Engineer: The target is Cupin from Turicibacter: MSEQNQFYKLKSLNEAQRVIASNSKFRTVYFKFDVGRGLPKHSHNGYATIYVIKGEIGMSFSDGQSYELLTGDFLSFDARVEHDVLATLESEILVTISESLD

The starting antibody Fv, numbered sequentially along each chain, is: VH: QVQLLESGGKLVKPGGSLRLSCAASGFNVKDYAMIWIRQAPGKGLEWISYIEDRFSTKIYADSLMGRFTISRDNAKNSLYLQMNSLRTEDTAVYYCARDLEDNEFILLFLAIIAHWGQGTLVTVSS VL: DIVMTQSPLSLPVTPGEPASISCRSSQSLLFSDGINLLEWYLQKPGQSPQLLIYLDSNRFSGVPDRFSGSGSGTDFTLKISRVEAEDAGVYYCMQGLFGELTFGGGTKVEIK

Predicted complex (target, then binder):
């Protein structure tokens, strides 16, 4: 992958998923979900953020925590705790994950 | 030359546990997404789990209900699948696989399965 | 869950003739920049599966150019321009959008 600067106009995307940044330290992915879709239960050996560009999502964590995120909301979390994402409205989100802690 | 060799498949009673191994050569397991897939006798292919390259994201098929754990050992260049609470429907040939080389796409929650091992048979019966 | 439906289930083909296999996804596999996230695999009798086509239309290394893939978001086709005896086996399509890998049910190609 190039280490050069990358520019995206997210409103121009018409895709379910797009890697918008990837390097040795972090990866940022754009997702577009129809209602009732999302990310399956998973974990990552590191830290992550989710930003809701538009819509409404629910997140459930295996330790019993849950969150409802609306347009403009941001959550930073320990991705080692298993979690899922479910869109309760048509949604667009940005997910950033860190390199592995390992 | 990429090679993957699964081992550890055997007959196990329901409720038991088993660890499968996959020895890799020709590449470093830490640099690629690594995948487990199974095929029940006479049936189609079913994905089980993968672990991503540098970011070590782990994803499991929902049907496993938390019974299986994927891991890798970079020093031994090996991939593992720990299987617990085994059921008769877990009877299958288990394949180890690796992601696409020279991939210009780095994908979160995606793997393009490019290289397959020969498989190891797990039989779960009384 | 995404459902992957293949047709036909069985396809007898005379050597030297073309073959066409369909795969349909219950939702669009459009990934990035017009790219469809759809792979094709062949499992020859008694062998492990092998990758033929990735990202809808790209041939994997060593795959003969008689194999070609095309598609339109939900409908995908694998074509073999002139079938050879070594092409016998079960063909699977696969998608991996949003972190779950889903295989189609398979199409058995028999050489007659």
């Amino acid at each position: 992958m190039s280490e050069q600067n990358q520019f995206y106009k997210l409103k121009s995307l018409n895709e379910a998923q797009r890697v918008i940044a990837s390097n040795s330290k972090f990866r940022t992915v754009y997702f577009k979900f129809d209602v009732g879709r999302g990310l399956p239960k998973h974990s990552h050996n590191g830290y992550a953020t989710i930003y809701v560009i538009k819509g409404e999502i629910g997140m459930s964590f295996s330790d019993g925590q849950s969150y409802e995120l609306l347009t403009g909301d941001f959550l930073s979390f320990d991705a080692r705790v298993e979690h899922d994402v479910l869109a309760t409205l048509e949604s667009e989100i940005l997910v950033t994950i860190s390199e592995s802690l390992d | 030359q990429v090679q993957l060799l699964e081992s550890g498949g055997k007959l196990v009673k329901p409720g038991g546990s088993l660890r499968l191994s996959c020895a890799a050569s020709g590449f470093n397991v830490k640099d690629y997404a690594m995948i487990w897939i199974r095929q029940a006798p006479g049936k189609g292919l079913e994905w089980i789990s993968y672990i991503e390259d540098r970011f070590s994201t782990k994803i499991y098929a929902d049907s496993l209900m938390g019974r299986f754990t994927i891991s890798r050992d970079n020093a031994k260049n090996s991939l593992y699948l720990q299987m617990n609470s085994l059921r008769t429907e877990d009877t299958a040939v288990y394949y180890c696989a690796r992601d696409l080389e020279d991939n210009e796409f780095i994908l979160l929650f995606l793997a393009i399965i490019a290289h397959w091992g020969q498989g190891t048979l797990v039989t779960v019966s009384s | 869950d995404i459902v992957m439906t293949q047709s036909p289930l069985s396809l007898p083909v005379t050597p030297g003739e073309p073959a066409s296999i369909s795969c349909r996804s219950s939702q669009s596999l459009l990934f990035s920049d017009g790219i469809n996230l759809l792979e094709w695999y062949l499992q020859k009798p008694g062998q492990s599966p092998q990758l033929l086509i990735y990202l809808d239309s790209n041939r994997f290394s060593g795959v003969p150019d008689r194999f070609s893939g095309s598609g339109s978001g939900t409908d995908f086709t694998l074509k073999i321009s002139r079938v050879e005896a070594e092409d016998a086996g079960v063909y699977y399509c696969m998608q991996g959008l949003f972190g779950e890998l889903t295989f189609g049910g398979g199409t058995k190609v028999e050489i007659k």

Analyst: All structures and binding effects here are model predictions, and experiments might show otherwise.

Engineer: Briefly: heavy-chain F109Y with light-chain L30M and F98I, and binding?

Analyst: Predicted to impair it. Both original phenylalanines pack against target F31 and L39, and light-chain L30 makes a backbone hydrogen bond with target A16. The variant has no reliable pose, so its contacts are unknown.

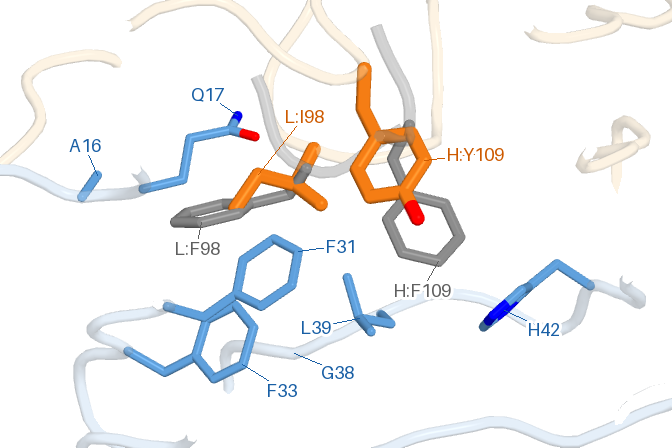
Light-chain F98I and heavy-chain F109Y near target F31, F33 and L39, with old side chains gray, new ones orange and target residues blue. Each close-up shows one of several predicted models, with close polar atoms joined by dashes; the description keeps to bonds found in a majority of the models.

Engineer: Good or bad for binding: heavy-chain R54Q and F55L?

Analyst: Bad, the model predicts, and the pose is uncertain. R54Q removes a positive charge near target R27, but F55L shrinks a ring that lies against target F26, R27, H44 and I97 through E99. Lost packing may outweigh any charge relief.

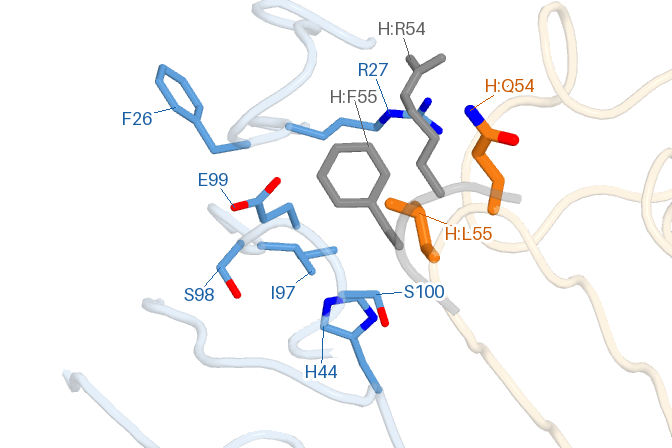
Heavy-chain F55L and R54Q near target F26, R27, H44 and I97.

Engineer: Is the variant with heavy-chain L108F and light-chain F31L a stronger binder?

Analyst: Yes, predicted to be far stronger, and it becomes the best design so far. In CDR-H3, position 108 trades contact with target F31 for packing on target R27 and V29, plus a backbone hydrogen bond to target Q17. Light-chain 31 swaps packing on Q17 for a backbone bond with target A16. The larger ring may fill the site better, though the mutations share the credit.

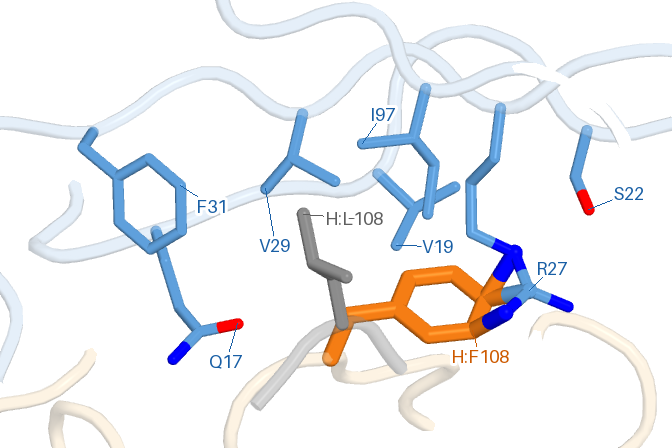
Heavy-chain L108F near target Q17, R27 and V29.

Engineer: Do heavy-chain N103D and F105K with light-chain D33N make the association less stable?

Analyst: Yes, much less stable in the prediction. Neither heavy-chain position holds the target before or after, and light-chain 33 only grazes it. Light-chain L97 and F98 lose their packing on target A16, suggesting an indirect loop shift.

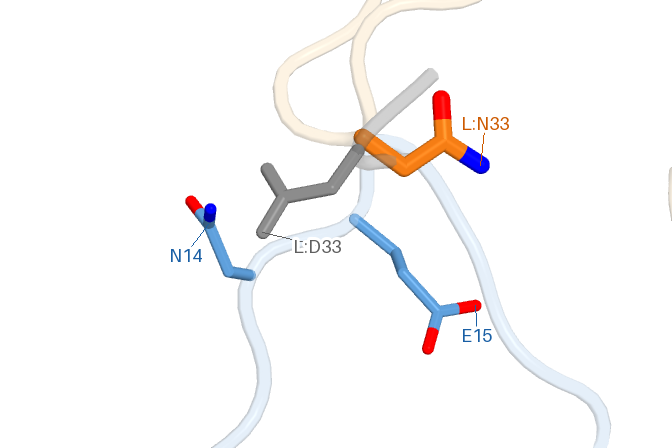
Light-chain D33N near target N14 and E15.

Engineer: Rate heavy-chain E104P with light-chain D33N and I35E as positive, negative or null for affinity.

Analyst: Strongly negative, most likely, with no dependable pose predicted. The original residues have little or no target contact, so contacts don't explain it. Proline could distort CDR-H3.

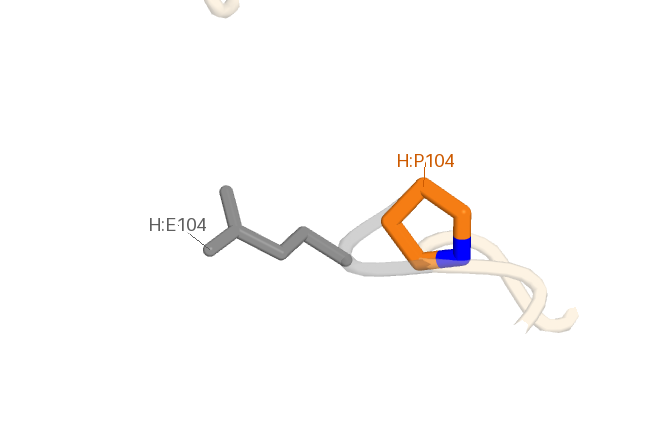
Heavy-chain E104P, with no target residue close enough to draw.

Engineer: What do heavy-chain S56K, K58T and I59V do to binding?

Analyst: They're predicted to impair it severely, and the model can't place the variant with confidence. In the original CDR-H2, K58 pairs backbones with target S43 and I59 packs on target P40 and H42. A long lysine at 56 might crowd that stretch.

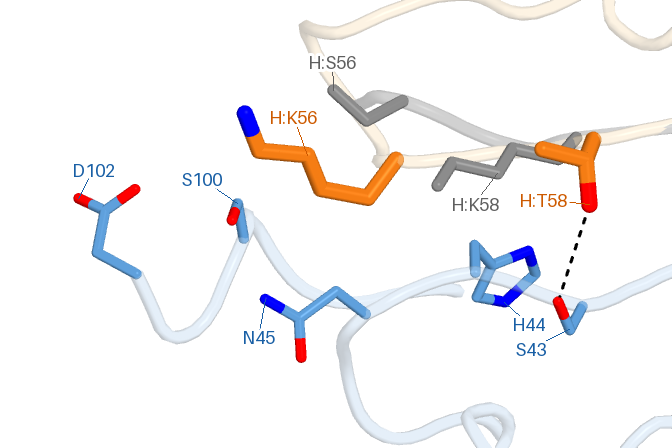
Heavy-chain S56K and K58T near target S43, H44 and N45.

Engineer: Good or bad: heavy-chain R54L, S56N and F109L?

Analyst: Bad for predicted binding. Position 54 loses its hydrogen bond to the backbone of target N23, while 56 stays peripheral. Leucine at 109 keeps target L39 but loses target F31 and H42, presumably lacking the ring's reach.

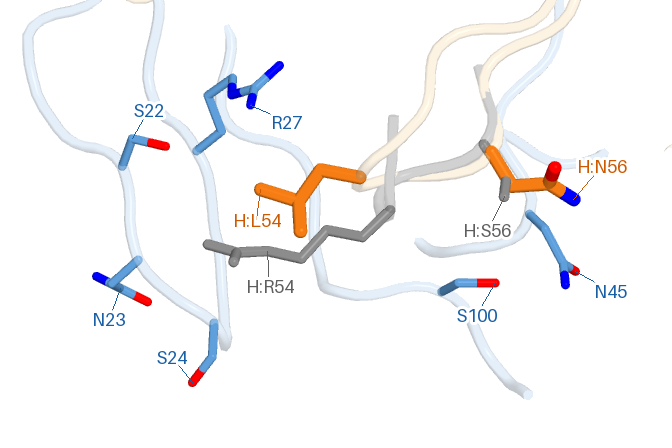
Heavy-chain R54L and S56N near target N23, R27 and N45.

Engineer: Do heavy-chain F108Y and F109Y with light-chain S28T give a stronger binder?

Analyst: No, a far weaker one is predicted. Both tyrosines keep their packing, and Y109 adds a hydrogen bond to target H42. But light-chain 28 loses its backbone bond to target R37, and heavy-chain T57 its bond to target H44. Burying hydroxyls among nonpolar side chains may also cost something.

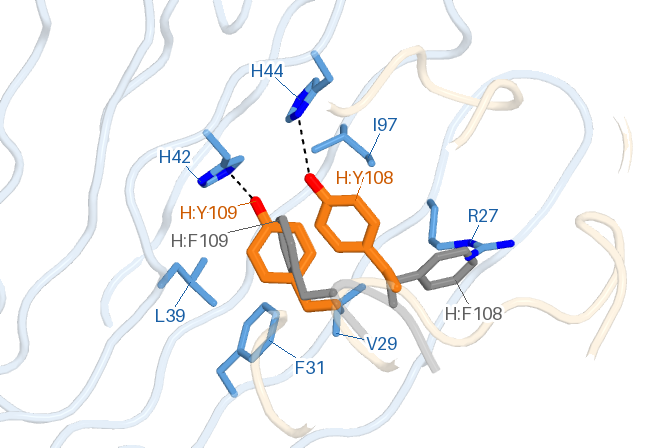
Heavy-chain F108Y and F109Y near target V29, F31, L39 and H42.

Engineer: Do heavy-chain I59V and L107G destabilize the association?

Analyst: No, predicted stability is about the same, and the best design so far stays. Valine still covers target P40 and H42. Glycine gives up leucine's packing on target Q17, which suggests that contact is dispensable.

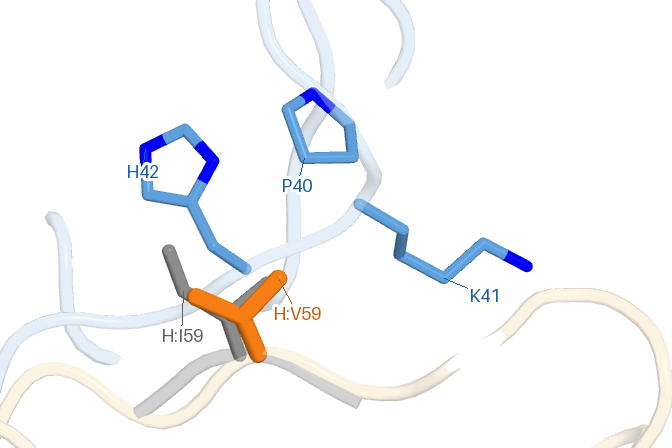
Heavy-chain I59V near target P40, K41 and H42.

Engineer: How would you rate heavy-chain F55N and F109L with light-chain E100M for affinity?

Analyst: Strongly negative, by the prediction. Heavy-chain N55 hydrogen-bonds to target R27 and the backbone of target S98, but loses most of the ring's packing. Heavy-chain L109 only brushes target L39, and light-chain 100 stays on target P40. Polar bonds seem a poor substitute for two aromatic surfaces.

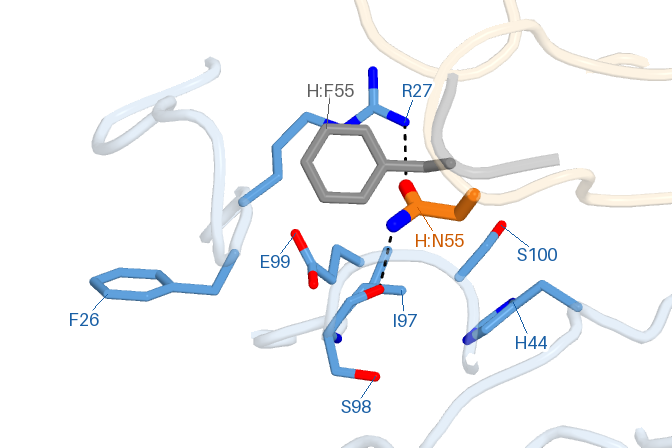
Heavy-chain F55N near target R27, H44 and S98.

Engineer: Briefly: heavy-chain F108Y with light-chain S32P, and binding?

Analyst: Expected to impair it greatly. The tyrosine shifts from target R27 toward target F31 and H44, losing the backbone bond to target Q17. Light-chain 32 still packs on target E15, although proline could constrain CDR-L1. Either mutation might be responsible.

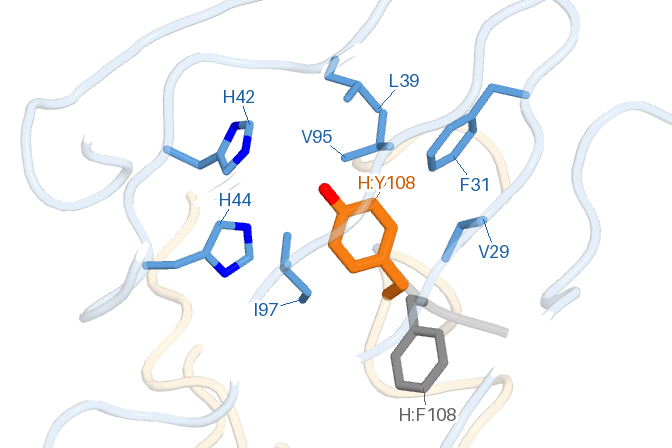
Heavy-chain F108Y near target V29, F31, H44 and I97.

Engineer: Are heavy-chain F55Y and light-chain E100S good or bad for binding?

Analyst: Bad, as modelled. Tyrosine keeps target R27 and I97 but leaves target F26 and H44, so the extra hydroxyl may not fit the original seat. The short serine nearly loses contact with target P40.

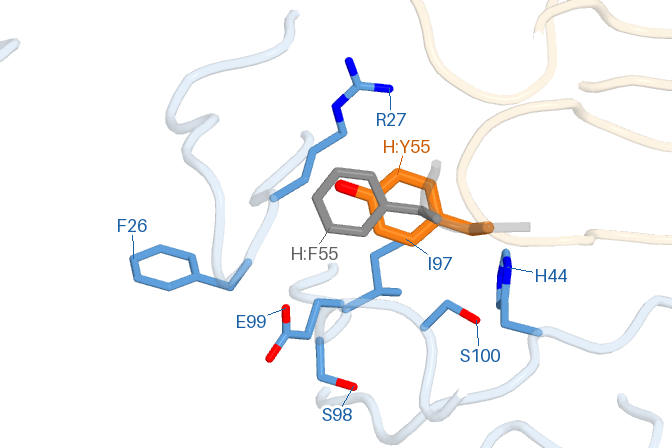
Heavy-chain F55Y near target F26, R27, H44 and I97.

Engineer: Is the heavy-chain D53I and F55L variant a stronger binder?

Analyst: No, it's predicted to be weaker. Isoleucine can't replace the aspartate's salt bridge with target R27. Leucine retains packing on only target I97 and E99, so R27 loses both a charge partner and a ring.

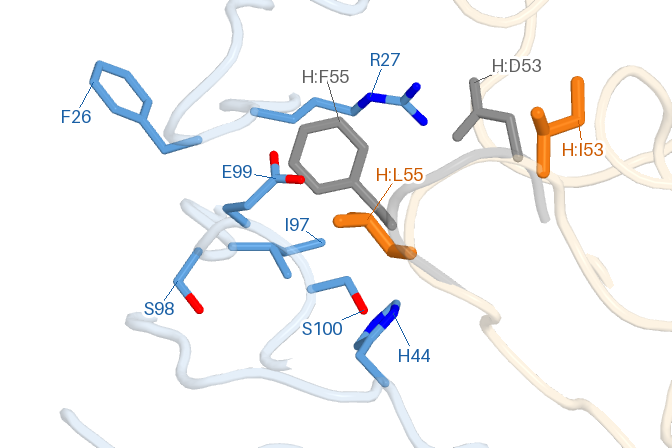
Heavy-chain F55L and D53I near target R27, I97 and E99.

Engineer: Do heavy-chain F105K and L107S with light-chain L29V make the association less stable?

Analyst: No, it's predicted to become more stable, and this is now the best design so far. The mutated residues do little directly: heavy-chain K105 skims target V19 and S22, heavy-chain 107 leaves target Q17, and light-chain 29 remains out of contact. Elsewhere, heavy-chain F109 gains a backbone bond to Q17 and packing on target P40, and heavy-chain Y60 pairs backbones with target K41. The loops may simply settle better.

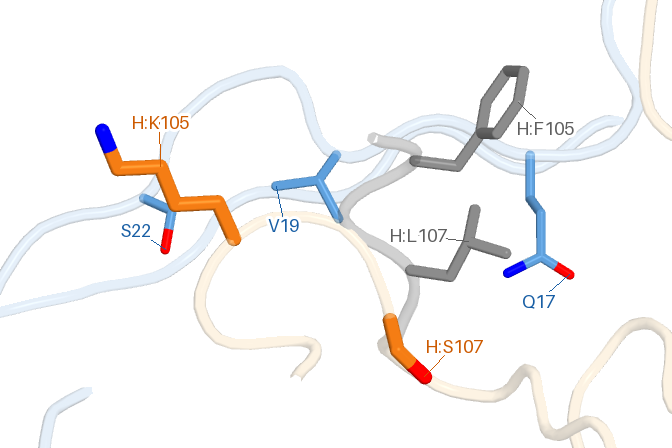
Heavy-chain L107S and F105K near target Q17, V19 and S22.

Engineer: Positive, negative or null for affinity: heavy-chain F55Y, K58Q and I59M?

Analyst: Negative, most likely, says the model. Q58 adds a hydrogen bond to target S43, and M59 keeps its packing. Y55 bonds to the backbone of target N23 but again leaves target F26 and H44, while the salt bridge to target R27 passes from heavy-chain D53 to E52.

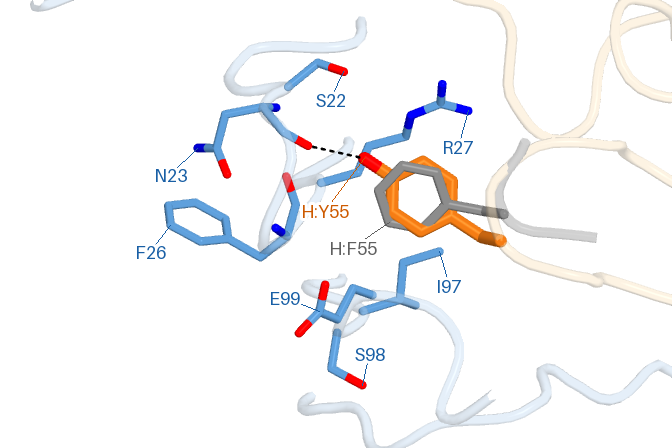
Heavy-chain F55Y near target N23, F26, R27 and I97.

Engineer: What happens to binding with light-chain L31H and L97V?

Analyst: The model predicts a large loss. Histidine touches target A16 but without the backbone bond. Valine, perhaps too short, no longer packs on target A16 and Q17. Heavy-chain hydrogen bonds to target K41 and H44 also disappear.

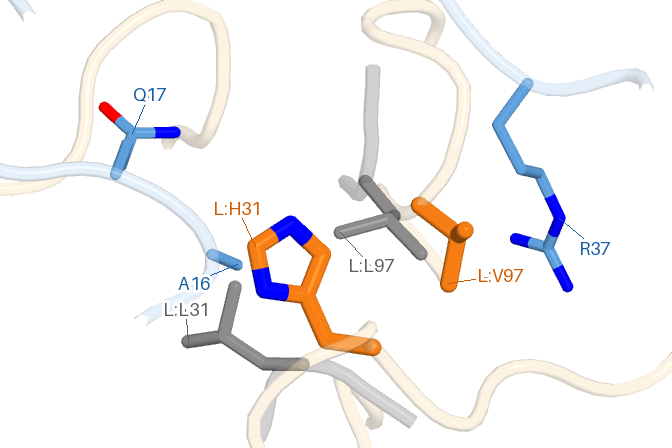
Light-chain L31H and L97V near target A16, Q17 and R37, with the old binder laid onto the new pose.

Engineer: Good or bad for binding: heavy-chain I106K with light-chain D33N?

Analyst: Very bad, in the prediction. Both positions go from marginal contact to none. Heavy-chain L110 and light-chain L97 and F98 all lose contacts with target Q17, so the damage looks indirect.

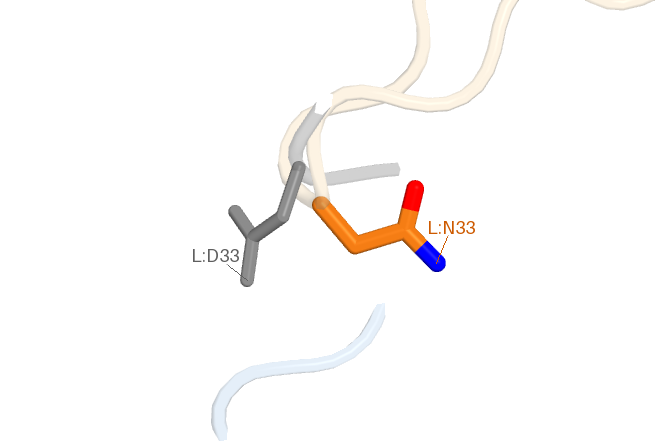
Light-chain D33N, with the old binder laid onto the new pose and no target residue close enough to draw.

Engineer: Does the light-chain D33N and G34D variant bind more strongly?

Analyst: No, it's predicted to bind about as well, and isn't kept. Position 33 still grazes target N14, 34 makes no steady contact, and light-chain E100 gains a salt bridge with target R37. So D33N is tolerable here, possibly because G34D restores the charge.

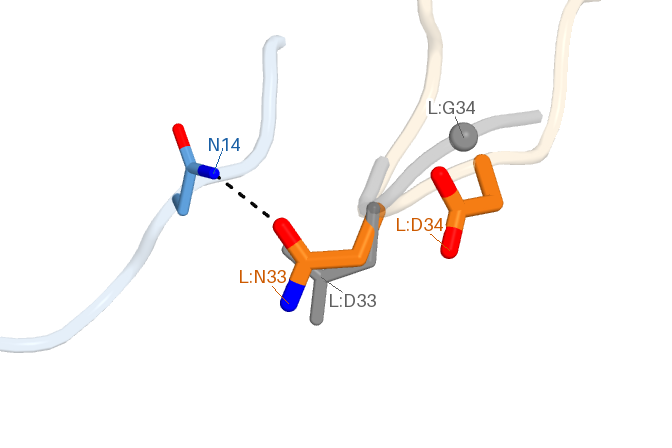
Light-chain D33N and G34D near target N14.

Engineer: Which design is best overall?

Analyst: The one carrying heavy-chain F105K, L107S and L108F with light-chain L29V and F31L. It has a confident modelled interface and is predicted to bind far better than the start: VH: QVQLLESGGKLVKPGGSLRLSCAASGFNVKDYAMIWIRQAPGKGLEWISYIEDRFSTKIYADSLMGRFTISRDNAKNSLYLQMNSLRTEDTAVYYCARDLEDNEKISFFLAIIAHWGQGTLVTVSS VL: DIVMTQSPLSLPVTPGEPASISCRSSQSVLLSDGINLLEWYLQKPGQSPQLLIYLDSNRFSGVPDRFSGSGSGTDFTLKISRVEAEDAGVYYCMQGLFGELTFGGGTKVEIK

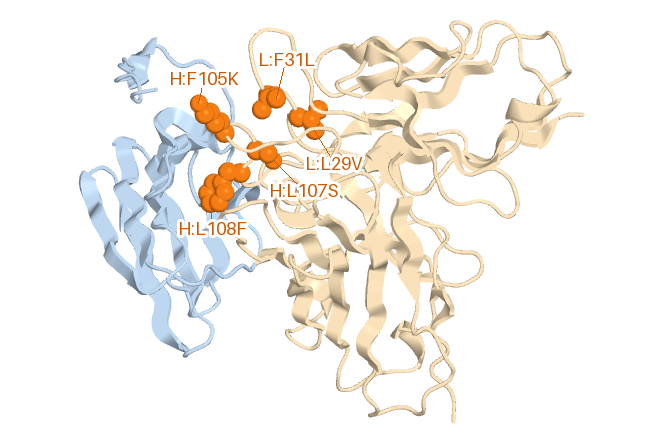
The whole final complex, target pale blue and binder pale orange, with side chains that differ from the start as orange spheres.

Engineer: What does this target want from a binder?

Analyst: The predictions favor phenylalanines on its nonpolar patches: heavy-chain F55 against target F26, H44 and I97, heavy-chain F108 against target R27 and V29, and heavy-chain F109 and light-chain F98 around target F31. They also favor an acidic heavy-chain 53 for target R27, leucines at light-chain 31 and 97 beside target A16, and backbone hydrogen bonds to target A16, Q17, K41 and S43. Heavy-chain 107 can be small, and 59 tolerates valine.

Every variant replacing one of those phenylalanines has weaker predicted binding, even with tyrosine, as do both that introduce proline. Since mutations always come in groups, individual blame is an inference, but the predictions argue against trading ring packing for extra hydrogen bonds.